A minibinder against a glycosyltransferase 2-like protein

The target is the glycosyltransferase 2-like domain-containing protein from Wenzhouxiangella limi.

Target sequence: MTGMEKASIFVSIAAFCDPFLRFTIESLFKQASVPETLVLGVVDQSAEPIGPWLAAQPFADQVRYLHIDPLHSRGVCWARHLAQTLYDDEAYFLQVDSHTWFAARCDDALRAGDRKIAGGFHRAQRHRLSEPAHRLAQVRPGQGVAVMSELRPCLSPGPGC

Starting binder: NYEPFLRMILDILGDYSSKEERRDVLREIVDVLNENRDYFSEKEVKDFYEAVDEVQKKYGISL

All structures and binding effects here are computed estimates that await experimental confirmation.

The first trial makes R7G/E44K/F48Q in the starting binder, the current lead. Carrying these mutations, the binder is predicted to be far weaker, and they are dropped. Binder E44 had formed a salt bridge with target R22, and binder F48 had rested against target F20, while binder R7 only grazed the target. The variant has no reliable bound structure, but a reversed charge facing arginine and a lost aromatic contact are both plausible causes.

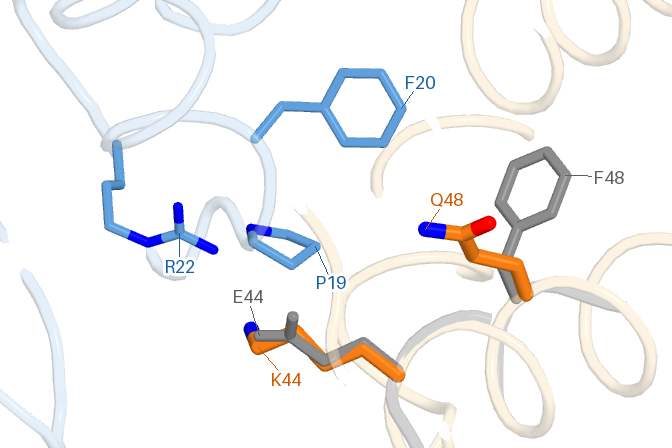
E44K and F48Q are overlaid on the earlier pose near target P19, F20 and R22, with old side chains gray, new ones orange and target residues blue. The close-ups each come from a single predicted structure, whose polar contacts are dashed; the text goes by what most predictions agree on, which may be fewer bonds.

Once R7L/E21K/F40K is introduced, the binder is expected to bind far more loosely, and the lead stands. No convincing complex emerges. Lysine at binder position 21 would repel target R123, the former salt-bridge partner, and lysine at 40 would put a charge where a ring lay against target F20 and F23. Their effects cannot be separated.

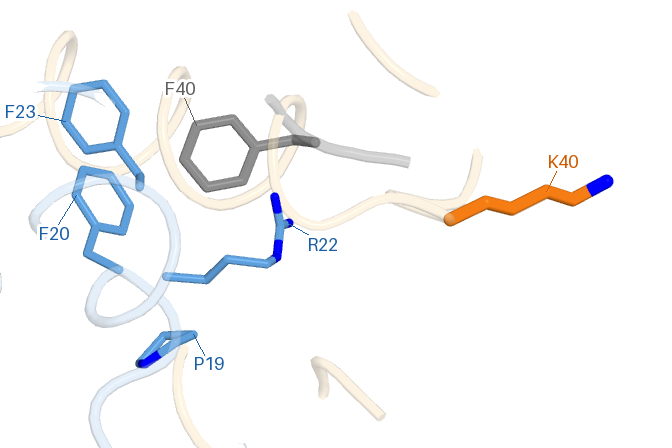
F40K is overlaid on the earlier pose beside target F20 and F23.

The R7L/E21D/V32I variant may well bind less tightly than the current lead, by prediction, and is set aside. Binder I32 keeps valine's contacts with target F23, W101 and F121, and binder L7 finds no lasting partner. Binder D21 retains the negative charge but loses the salt bridge to target R123, suggesting that glutamate's extra reach matters.

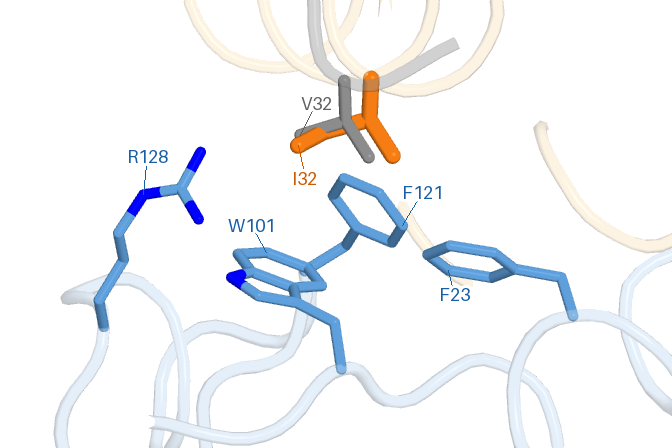
V32I is shown with target F23, W101 and F121.

Carrying I12Y/S17N/L33F, the binder is computed to be far weaker, and the lead is unchanged. Binder I12 had fitted against target H99, F121 and H122, and binder L33 against target F20, while the binder's loop residue S17 was peripheral. Larger rings may crowd the hydrophobic contacts, though the variant's placement is too uncertain to tell.

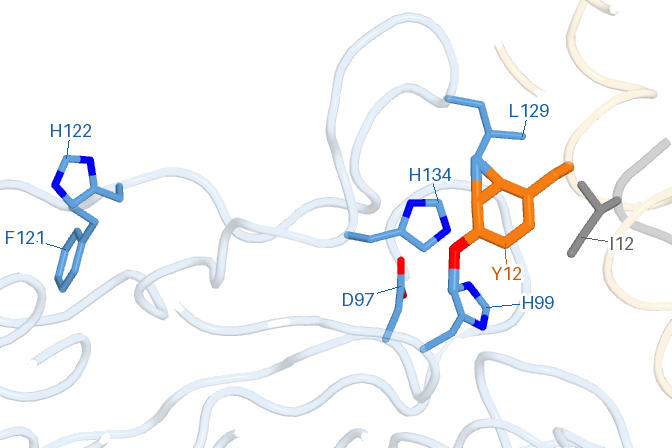
I12Y is shown with target H99, F121 and H122.

With I12R in place, predicted binding is far looser, with no dependable pose, and the mutation is rejected. This isolates position 12 on the binder's first helix. The patch formed by target H99, F121 and H122 seems to suit a compact hydrophobic side chain, which would also fit the result with tyrosine.

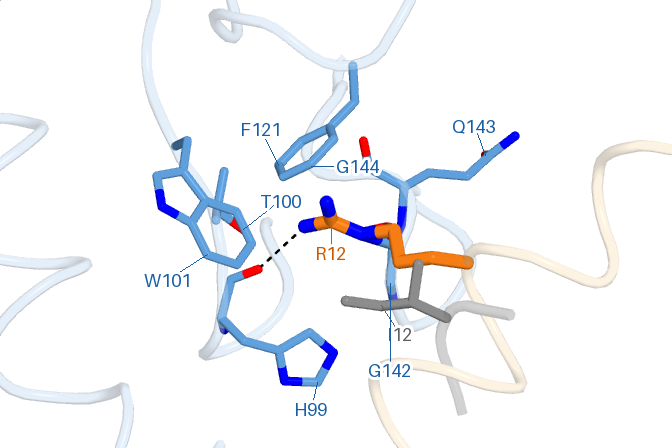
I12R is shown with target H99, W101 and F121.

Taken alone, F5Y is predicted to bind more tightly, and it becomes the current lead. On the binder's first helix, tyrosine lies against target P19 and F20 just as phenylalanine did. The ring is preserved and a hydroxyl added, but the contacts do not explain the gain.

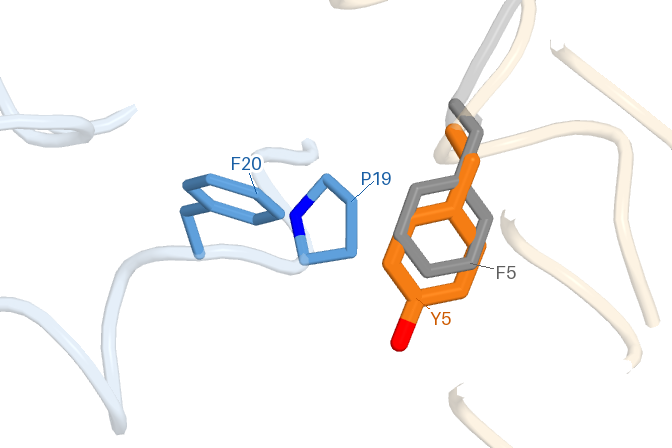
F5Y is shown with target P19 and F20.

Carrying Y39W, the binder is modelled as far weaker than the current lead, so tyrosine stays. On the binder's second helix, Y39 touched target F23, E26 and S27 and made a backbone hydrogen bond to target R22. Tryptophan touches target R22, F23 and E26 and hydrogen-bonds to E26, but the backbone bond disappears, as does a contact between binder M8 and target D18. The larger ring may shift how the binder sits.

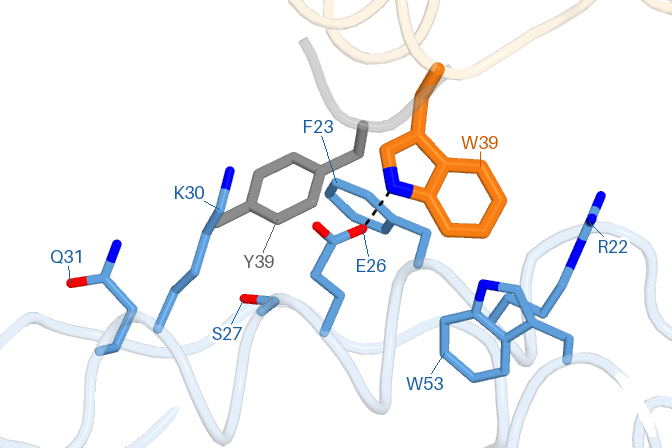
Y39W is shown with target R22, F23, E26 and S27.

Once F40D is made, the binder is expected to bind far more loosely, and the mutation is discarded. F40, in a binder loop, had nestled against target F20 and F23, and the variant cannot be placed reliably. Like lysine earlier, aspartate would be costly to strip of water beside these rings, so charge of either sign appears unsuitable.

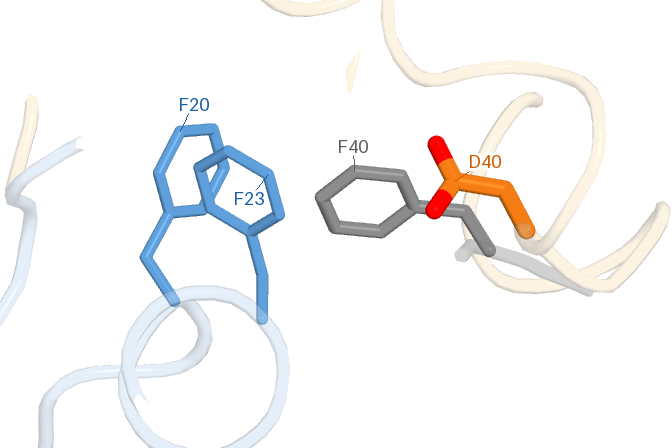
F40D is overlaid on the earlier pose beside target F20 and F23.

On its own, D11N is predicted to bind far less tightly, and it is not kept. Binder D11 only brushed target H122, whereas asparagine forms a hydrogen bond to it, so the contacts do not account for the loss. The negative charge may contribute at longer range. An added hydrogen bond does not guarantee a better design.

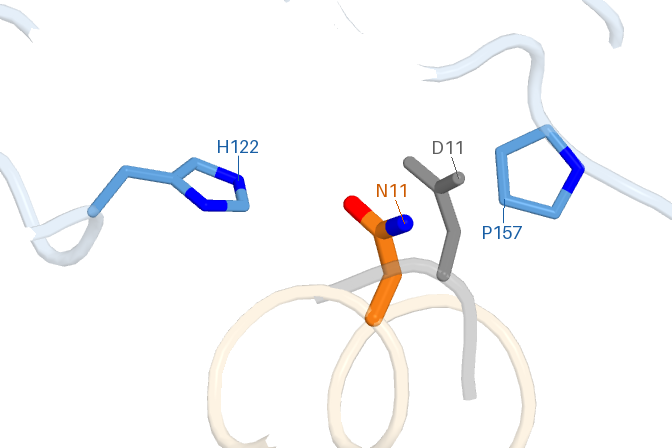
D11N is shown with target H122 and P157.

Carrying P4K/M8Y/D15Y, the binder is computed to be far weaker, with no settled pose, and the lead holds. Binder P4 had met target P19, while flexible M8 fitted among target D18, P19, F20 and H99. Binder D15 had hydrogen-bonded to target H122 and the backbone of R123. Bulky tyrosines could disrupt either the fit or the bonds, and no single mutation can be blamed.

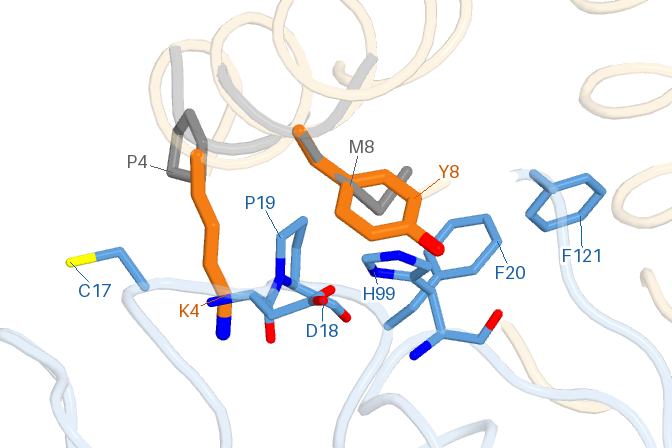
M8Y and P4K are overlaid on the earlier pose near target D18, P19, F20 and H99.

With P4D/Y16N/V25A installed, modelled binding is far looser, and the set is dropped. Y16, in a binder loop, had hydrogen-bonded to the backbone of target F121 and R123, and binder V25 had touched target R126. No clear complex is predicted, but the shorter replacements probably fall short of these partners, while binder D4 would bring charge to nonpolar target P19.

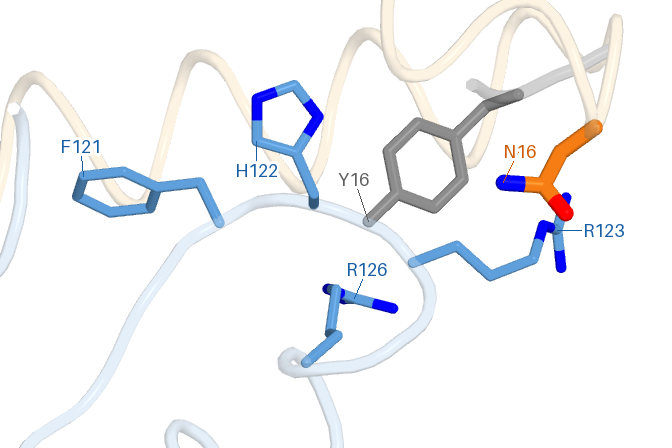
Y16N is overlaid on the earlier pose near target F121, H122, R123 and R126.

Taken alone, D15N is expected to bind far less tightly, and aspartate is retained. Asparagine is nearly the same size, yet the binder loses any well-defined placement. The amide removes the charge and swaps an accepting oxygen for a donor, so the hydrogen bonds to target H122 and the R123 backbone likely depend on a carboxylate.

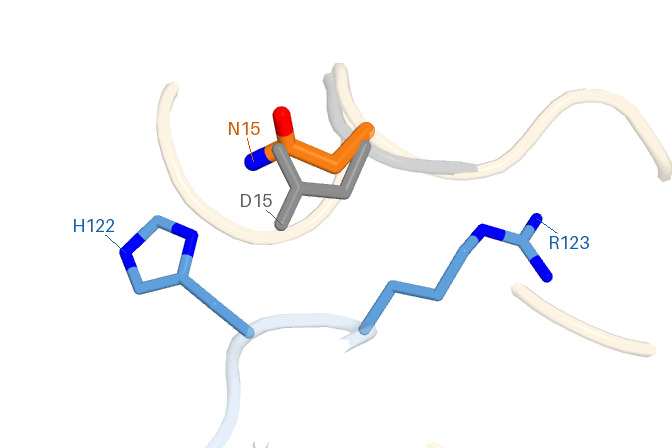
D15N is overlaid on the earlier pose beside target H122 and R123.

Carrying E21R, the binder is predicted to be weaker, and the lead remains. The salt bridge to target R123 is gone, the new arginine finds no stable partner, and binder V25 loses touch with target R126. Together with the lysine and aspartate variants, this points to a need for both negative charge and length at binder position 21.

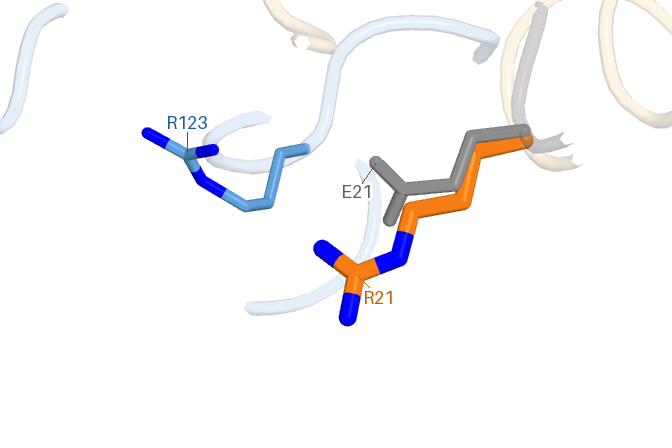
E21R is shown with target R123.

Once R7Y/D24E/Y39M is introduced, the binder is computed to bind far more tightly, and this variant, still carrying F5Y, becomes the current lead. Binder E24 forms a salt bridge with target R126, which the shorter aspartate scarcely reached. Binder M39 lies along target R22, F23 and E26 and keeps the backbone hydrogen bond that tryptophan lost. Binder Y7 gives up arginine's contact with target C17.

Other contacts shift too. Binder I29 and V32 now reach target F20, while binder Y5, M8 and V32 lose target F20, D18 and W101, respectively, and binder E44 approaches the like charge of target E48. The new salt bridge and pliable methionine may outweigh these costs, but no mutation can be credited individually.

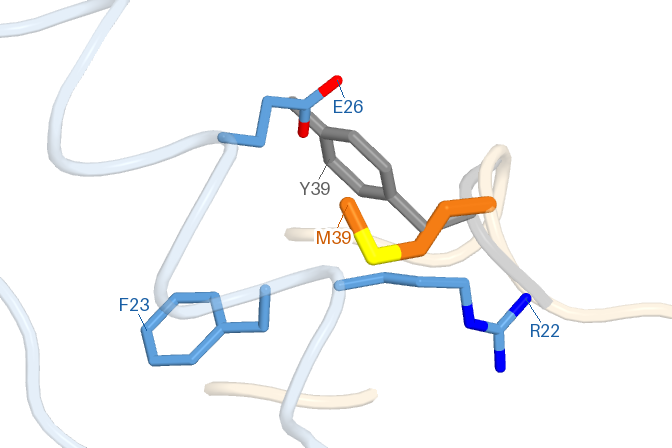
Y39M is shown with target R22, F23 and E26, the old binder overlaid on the new pose.

The Y5L/D15V/V32A variant is predicted to bind far less tightly than the current lead and is rejected. It has no trustworthy pose. Valine cannot supply the side-chain hydrogen bonds of binder D15, alanine at 32 offers less surface to target F20, F23 and F121, and leucine removes the ring beside target P19. The D15N result suggests that losing aspartate could suffice.

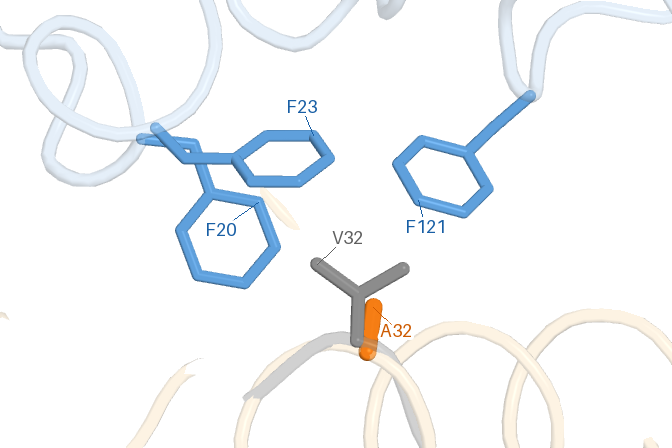
V32A is overlaid on the earlier pose near target F20, F23 and F121.

Carrying P4M/D15T/N36H, the binder is modelled as far weaker, with its position unresolved, and the lead is kept. The mutations replace binder P4 against target P19 and binder N36 against target F23. Threonine at 15 can hydrogen-bond but lacks the carboxylate that faced target H122 and R123, again a likely contributor.

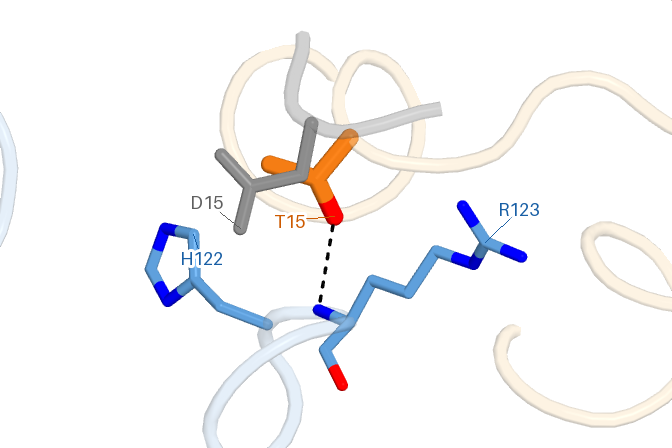
D15T is shown with target H122 and R123.

The best design overall carries F5Y/R7Y/D24E/Y39M: NYEPYLYMILDILGDYSSKEERREVLREIVDVLNENRDMFSEKEVKDFYEAVDEVQKKYGISL

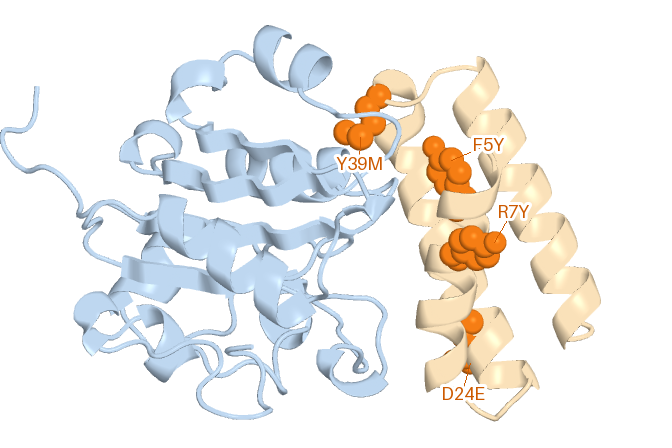
The final complex shows the target in pale blue and the binder in pale orange, with side chains that differ from the start as orange spheres.

The predictions favor a binder that covers target P19, F20, F23 and F121 with largely nonpolar side chains, here P4, Y5, M8, I12, I29, V32, L33, M39 and F40. Single mutations support compact isoleucine at 12, a hydrophobic ring at 40 and tyrosine over phenylalanine at 5. Beside this surface, they favor aspartate at binder position 15 for bonding to target H122 and R123, with binder Y16 reaching the adjacent target backbone and binder D11 retained.

The target's arginines are best met by binder glutamates in these models: E21 for R123, E24 and E28 for R126, and E44 for R22. E24 and M39 are supported only as a set with Y7. The predictions disfavor reversing or shortening E21, neutralizing D11 or D15, placing charge at 12 or 40, and enlarging position 39 to tryptophan.